# A nanobody against the TipAS domain of Cellulomonas persica

The surface covered by the starting nanobody was a set of helices and neighbouring loops, rich in aromatic side chains and edged with charged ones. It belongs to the target, a TipAS antibiotic-recognition domain-containing protein from Cellulomonas persica. Every structure and outcome described here comes from prediction, and none was measured in a laboratory.

Target sequence: MAWDAAGMSLLPQRSRDARNMLLDAALEFGANWRRDVAELAAERLPELDGQERTALVQEITDVRSGIESWVLRRWEEVGGSWSRADAESAETHVRTAYPWVDERNAEHAVSQATYYAWHG

Starting nanobody: QVQLVETGGGLVQPGGSLKLSCAASGSISDFLAVGWYRQAPGKQRELVATMVNRVPLYSEDSVKGRFTISRDNAKNTVYLQMNSLKPEDTAVYYCNAAKWGNPKEEYWGQGTQVTVSS

A model of the two together, with the target as the first chain:
């Protein structure tokens, strides 16, 4: 699948909406933390076919894990000295690394990962 | 250093609403996380809702649909709007805040009683 010069995916609009919708579901906090993404896809995108669903599930699983790992690593590097600038830098990192991730999901993912880094 | 004082608790009938307030003695703009925990008799204190940076996070689905956490930095106050209250929400509610930076600094209020009963 091709990318434009700005790093934007050229996938159909529905596929981009599906990625943010599934990521939103995969970022549930508290009792639903780290629910299986395949399960969420079956619930939220039942009409998506097997190969397309499998690829999406893998991508969202990797993105969720990647954001959590990056934030935890950065949190540890600064010794828990997490500032407002660190939070904003992390959100920028997420949207640079995963250009399709919308602002709401980037903010949520970073704040959630920060909470678990603090308490983990 | 920073003191947190909760108000707004009380006795309310099932289905009713309450708005809790947590007034801080200093600026809350320096706080990474502000939030609400509760402890029912004989139970461990549990998270209800926390706002990390600008993002509200709720402990479970039943809270997410009924409760709303917010903050007013100009008034140094954190709120918990509680709607559709149930007897299971009966507890002492505690305000909690954690500062940006190192070392980790965490502050607790003394709590406010919420009782949901006919």
């Amino acid at each position: 699948m091709a990318w434009d010069a700005a790093g934007m995916s050229l996938l159909p609009q529905r596929s981009r909406d599906a990625r943010n919708m599934l990521l939103d579901a995969a970022l549930e906090f508290g009792a639903n933390w780290r629910r299986d993404v395949a399960e969420l896809a079956a619930e939220r995108l039942p009409e998506l076919d097997g190969q397309e669903r499998t690829a999406l599930v893998q991508e969202i699983t990797d993105v969720r894990s990647g954001i959590e790992s990056w934030v935890l690593r950065r949190w540890e590097e600064v010794g828990g000295s997490w500032s407002r600038a660190d939070a904003e830098s992390a959100e920028t990192h997420v949207r640079t690394a995963y250009p399709w991730v919308d602002e709401r999901n980037a903010e949520h993912a970073v704040s959630q990962a920060t909470y678990y880094a603090w308490h983990g | 250093q920073v003191q947190l004082v909760e108000t707004g608790g009380g006795l309310v009938q099932p289905g009713g609403s309450l708005k809790l307030s947590c007034a801080a003695s200093g600026s809350i703009s320096d706080f990474l996380a502000v939030g609400w925990y509760r402890q029912a008799p004989g139970k461990q204190r549990e998270l209800v809702a926390t706002m990390v940076n600008r993002v509200p996070l709720y402990s479970e689905d039943s809270v997410k649909g009924r409760f709303t956490i917010s903050r007013d930095n100009a008034k140094n106050t954190v709120y918990l709007q509680m709607n559709s209250l149930k007897p299971e929400d009966t507890a002492v509610y505690y305000c909690n805040a954690a500062k940006w930076g190192n070392p980790k600094e965490e502050y607790w209020g003394q709590g406010t009683q919420v009782t949901v009963s006919s």

Residues are numbered sequentially along each chain, not by an antibody scheme. At the outset, the binder's CDR2 lay along the target helix bearing Glu107, His108, Ser111 and Tyr115, and reached the loop around Phe29. CDR3 met the target's Trp82 to Ala87 stretch and Trp118, while CDR1 touched target Arg84 and Thr114. Each round made one swap in the template, the best design up to that point, and was judged against it.

## The three CDR loops

Round 1 tried L32N in CDR1, and predicted affinity decreased. The binder's Leu32 had packed against target Thr114, whereas asparagine hydrogen-bonded to the backbone of target Trp82. The binder's Arg54 also lost its salt bridge to target Glu91. A polar bond was apparently a poor trade for nonpolar packing here.

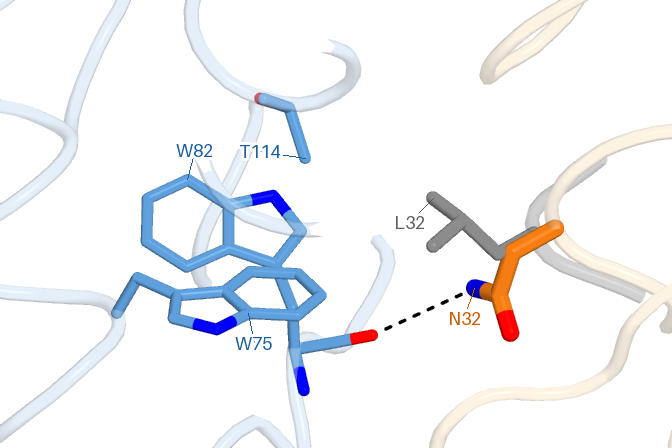
L32N near target Trp75, Trp82 and Thr114, with the old side chain gray, the new one orange and target residues blue. Each close-up shows one of several predicted models, with close polar atoms joined by dashes; the discussion ignores those that don't recur across predictions.

V52T, in round 2, scored far below the template. Val52 in CDR2 had rested on target Ser111 and Tyr115 and made a backbone hydrogen bond to Ser111. With threonine, the complex could not be modelled reliably. The two side chains are nearly the same shape, so the likely cost was placing a hydroxyl where a methyl had been tucked against the helix.

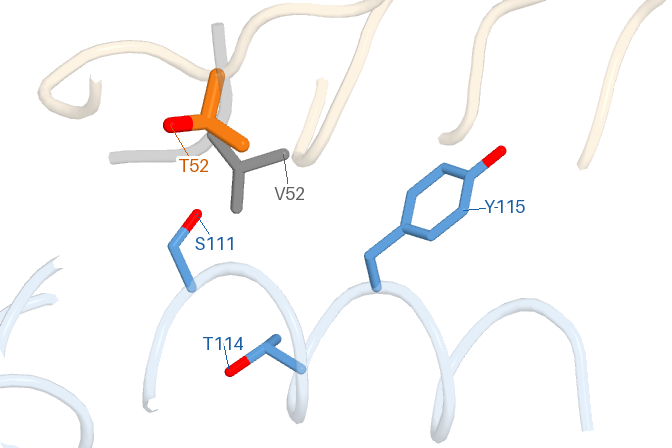
V52T beside target Ser111, Thr114 and Tyr115.

Predicted affinity fell sharply with G101F in round 3. Gly101 in CDR3 had formed a backbone-to-backbone hydrogen bond with target Trp82. Phenylalanine gave this up and leaned on target Trp75 and Gly80, while several CDR2 contacts disappeared. The close backbone approach probably depended on glycine's small size or flexibility.

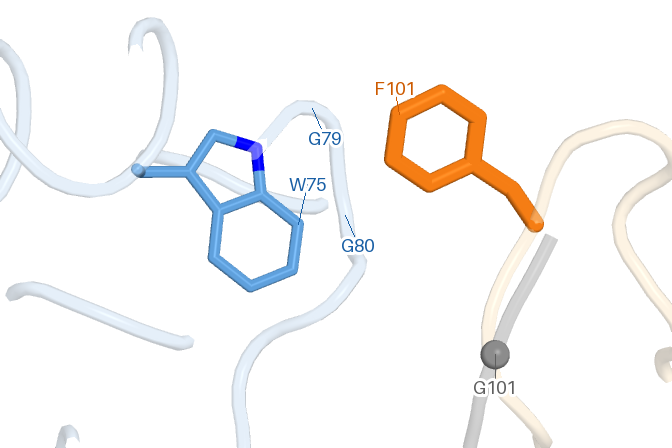
G101F with target Trp75, Gly79 and Gly80, the old binder laid onto the new pose.

Round 4, D30Q, also scored far below the template. Asp30 in CDR1 had only grazed target Arg84, yet the glutamine variant had no dependable predicted placement. So faint a contact does not explain the loss, though the aspartate may have shaped the loop or offered a favorable charge.

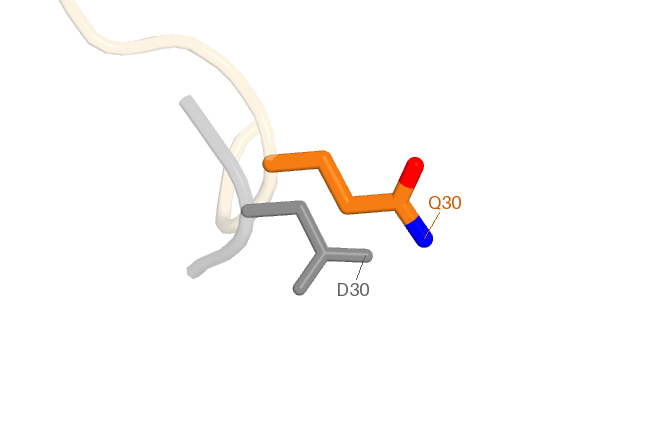
D30Q, with no target residue close enough to be drawn.

Next door, S29Q left predicted affinity essentially unchanged in round 5. Serine and glutamine made the same hydrogen bond to target Arg84 through the binder's backbone, which probably made the side chain unimportant. The starting design remained the template.

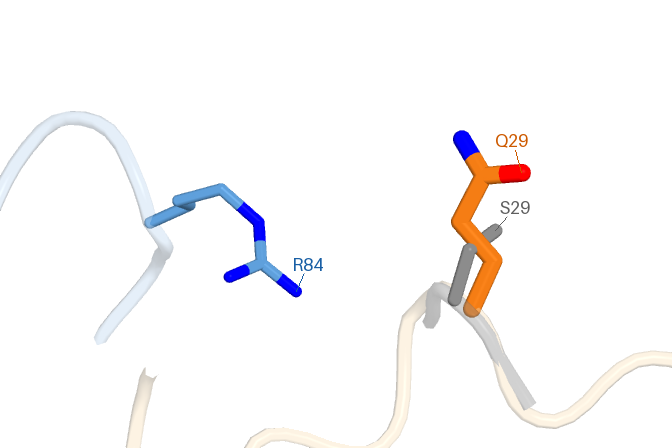
S29Q beside target Arg84.

## CDR2, its helix and neighbouring CDR1

Round 6 introduced T50V, and predicted affinity increased. Thr50 in CDR2 had packed on target Tyr115, and valine kept that contact while also reaching target Phe29. Replacing a hydroxyl with a methyl plausibly suited these aromatic surroundings, mirroring the result at binder position 52. This design became the template.

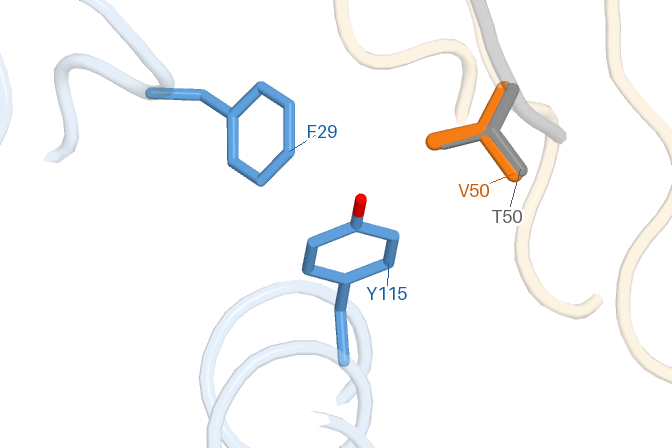
T50V with target Phe29 and Tyr115.

S59F scored level with the new template in round 7. Ser59 in CDR2 had shared a backbone hydrogen bond with target Ala31, whereas phenylalanine only brushed target Gly30. The binder's Leu47 and Val50 left target Phe29, but its Ala33 gained target Trp118 and its Leu57 gained Tyr115. The gains and losses may have cancelled, and the swap was not kept.

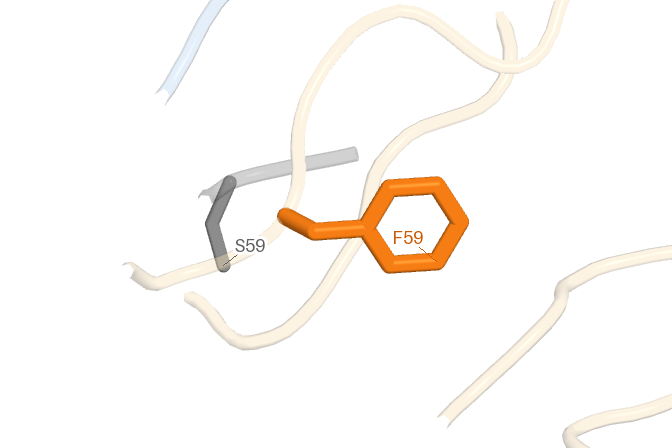
S59F, with no target residue near enough to be shown.

With L57Y, round 8 scored below the template. Leu57 in CDR2 had packed against target Phe29, His108 and Gln112. Tyrosine traded His108 for Ser111 and added hydrogen bonds to the backbone of target Ser111 and Gln112. However, the binder's Leu47 and Val50 lost target Phe29, and its Arg54 lost Glu91. Similar losses had been tolerated in round 7, so the cause is uncertain, but the larger ring may have fitted less comfortably.

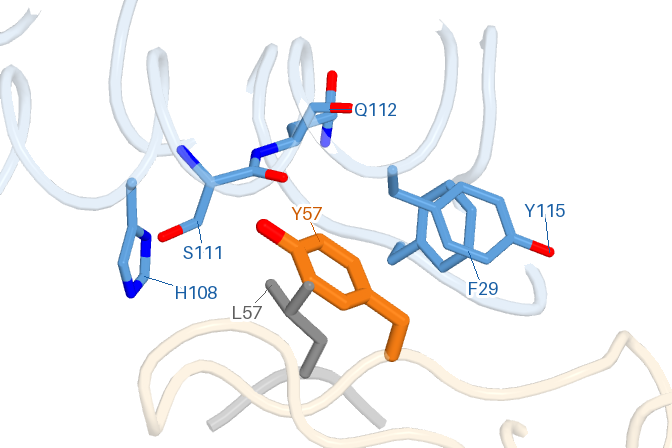
L57Y among target Phe29, His108, Ser111, Gln112 and Tyr115.

Round 9 returned to CDR1 with L32T, and predicted affinity decreased steeply. In this template the binder's Leu32 packed on target Trp82, which the shorter threonine scarcely reached. Hydrogen bonds from binder Ser29 to target Arg84 and from binder Asp61 to target Asn32 also went. As with asparagine, a smaller, more polar residue seemed unable to stand in for leucine.

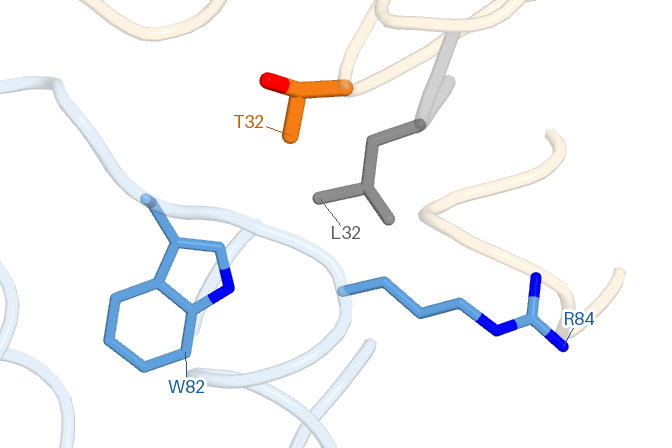
L32T near target Trp82 and Arg84.

V55Q, the swap in round 10, scored far below the template. Val55 in CDR2 had sat against target Glu107, His108 and Ser111, and glutamine left the prediction without a trustworthy binding arrangement. Although those target residues are polar, their carbon portions can support packing, which a compact valine probably used better than a long, flexible amide.

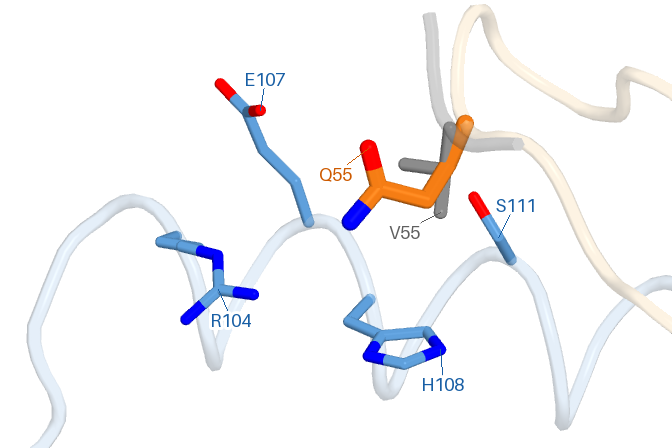
V55Q with target Arg104, Glu107, His108 and Ser111.

## CDR1, CDR3 and the target's tryptophans

In round 11, V34M scored above the template. Neither valine nor methionine at this CDR1 position touched the target consistently. Elsewhere, the binder's Ala33 gained packing on target Trp118, its Pro103 made a backbone hydrogen bond to Trp118, and its framework Tyr37 hydrogen-bonded to target Tyr115. Binder Val50 lost target Phe29, and Leu57 lost His108. Position 34 usually faces a nanobody's core, so methionine may have adjusted the loops from within. The swap joined T50V in the template.

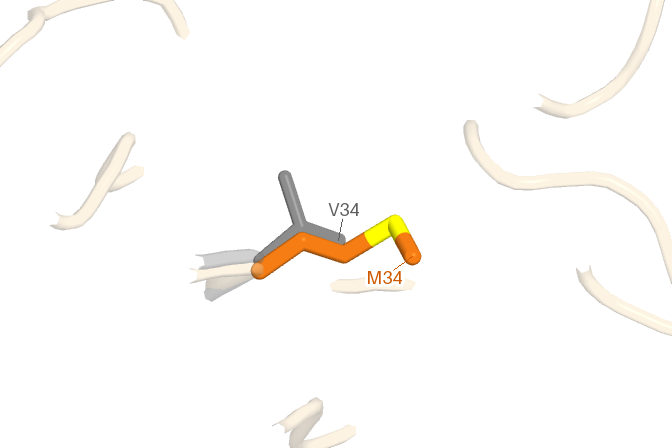
V34M, with no target residue close enough to appear.

Predicted affinity decreased when round 12 tried G101T. The binder again lost the backbone bond between Gly101 and target Trp82, and threonine made only a glancing contact with target Ser81. Two quite different side chains had now broken that bond, supporting the idea that this part of CDR3 needed glycine.

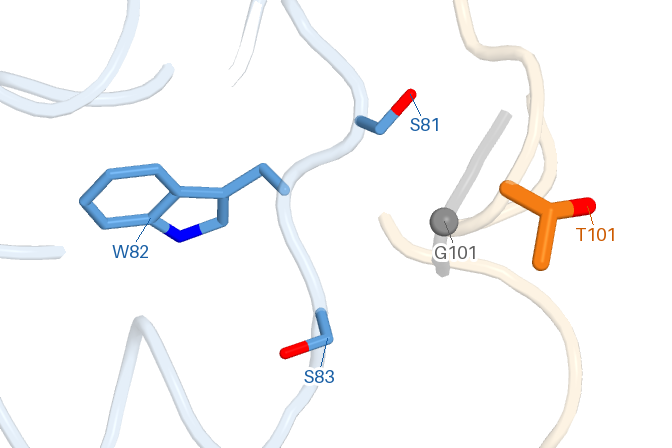
G101T beside target Ser81, Trp82 and Ser83.

E106Q made no appreciable difference to predicted affinity in round 13. Glutamine packed on target Trp118 just as the binder's Glu106 had, although the bond from binder Tyr37 to target Tyr115 was lost. The negative charge at this CDR3 position appeared dispensable, and the template stayed as it was.

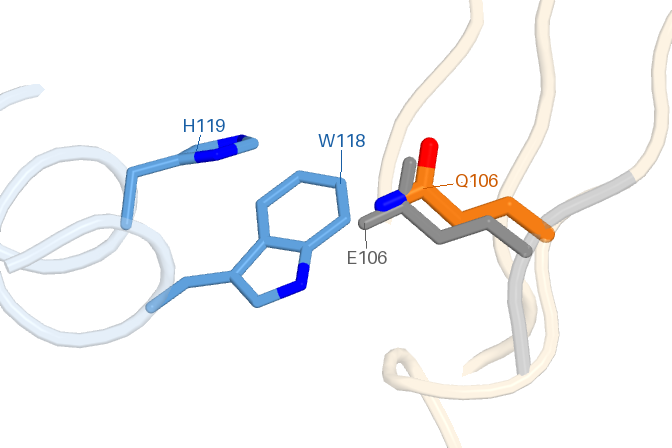
E106Q near target Trp118 and His119.

Round 14, L32G, brought a large decrease in predicted affinity. The binder's Leu32 had by now been spanning target Trp82 and Thr114, while glycine held no lasting contact. The nanobody shifted, its Arg54 lost the salt bridge to target Glu107, and its Lys64 came near the like-charged target Arg104. Together with the asparagine and threonine variants, this suggested that leucine's nonpolar bulk helped seat the binder.

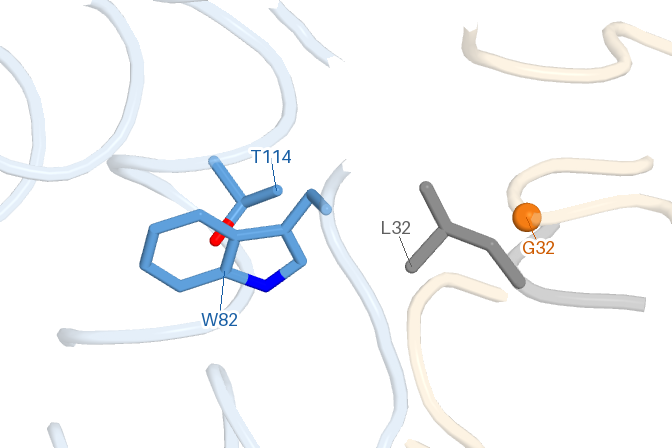
L32G with target Trp82 and Thr114.

P103S scored on a par with the template in round 15. Pro103 in CDR3 had packed on target Trp75, Gly80 and Trp118. Serine retained both tryptophan contacts and the backbone bond to Trp118, and replaced the Gly80 packing with hydrogen bonds to that residue's backbone. The exchange seemed an even one and was not carried forward.

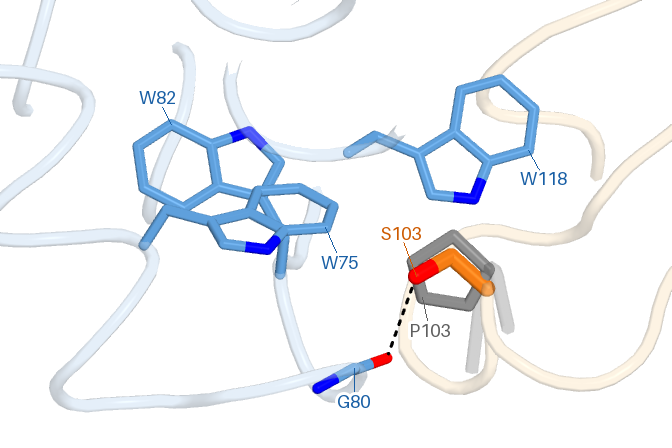
P103S among target Trp75, Gly80, Trp82 and Trp118.

For E106F in round 16, predicted affinity dropped a long way. Phenylalanine packed on target Trp118, as glutamate had, and the bond from binder Tyr37 to target Tyr115 disappeared. Glutamine had lost the same bond without penalty, so the contacts do not account for the result. A rigid, nonpolar ring may have suited the position less than a flexible polar chain.

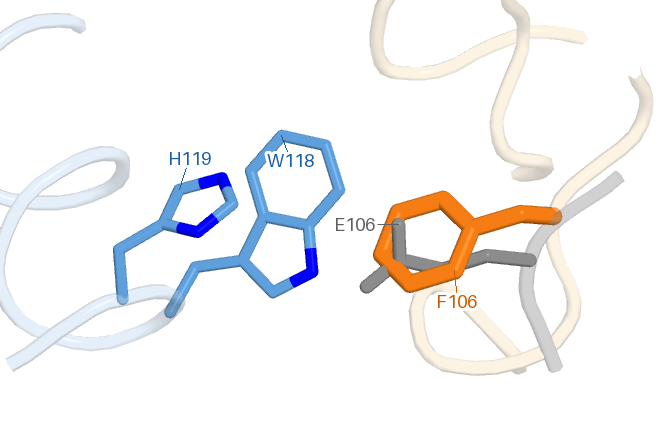
E106F near target Trp118 and His119.

W100I scored below the template in round 17. Trp100 in CDR3 had covered target Trp82, Ser83, Arg84 and Ala87. Isoleucine instead packed on target Trp75, Trp82, Thr114 and Trp118 and took over the backbone bond to Trp82 from binder Gly101. The binder's Leu32 moved from target Thr114 toward Ser83 and Arg84. This rearrangement apparently could not replace the broad face of the indole ring.

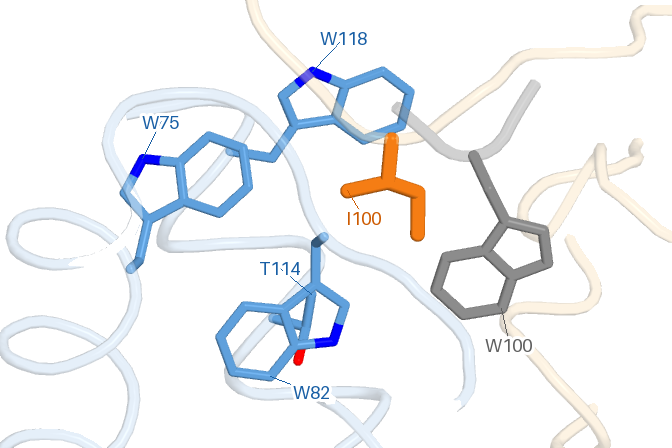
W100I with target Trp75, Trp82, Thr114 and Trp118, the old binder laid onto the new pose.

## What this surface wants from a binder

The best design was T50V+V34M, which scored far above the start and had a confidently predicted interface.

Its sequence: QVQLVETGGGLVQPGGSLKLSCAASGSISDFLAMGWYRQAPGKQRELVAVMVNRVPLYSEDSVKGRFTISRDNAKNTVYLQMNSLKPEDTAVYYCNAAKWGNPKEEYWGQGTQVTVSS

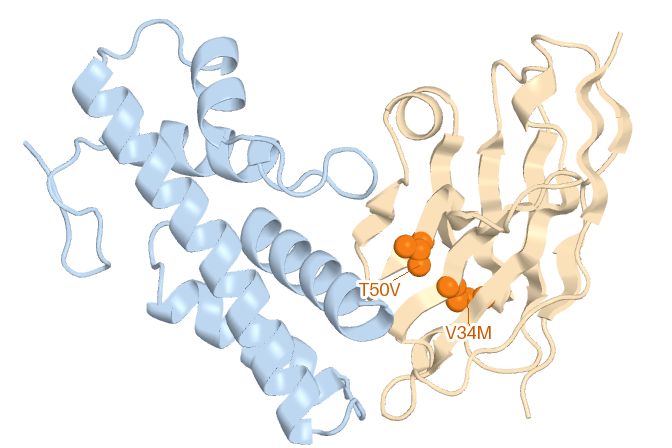
The whole final complex, with the target pale blue, the binder pale orange and the side chains that differ from the start as orange spheres.

Along the target helix from Glu107 to Tyr115, the predictions favored compact, nonpolar side chains in CDR2: valine at binder positions 50, 52 and 55, and leucine at 57. Around target Trp82, they favored the binder's Leu32 for nonpolar bulk, Trp100 for broad coverage and Gly101 for a close backbone approach. Behind the interface, methionine was preferred to valine at binder position 34, and Asp30 was worth keeping despite its minimal contact.

Target Trp118 was met by the binder's Ala33, Ala98, Pro103 and Glu106, with serine acceptable at 103 and glutamine at 106. Binder positions 29 and 59 each tolerated the one swap tried. The salt bridge from binder Arg54 to target Glu107 remained in the best design, but Arg54 itself was never varied.

The predictions argued against polar replacements for the binder's CDR2 valines, smaller residues at 32 or 100, added side chains at 101, and the aromatic rings tried at 57 and 106. Above all, they favored a snug nonpolar fit and did not reward new hydrogen bonds that came at its expense.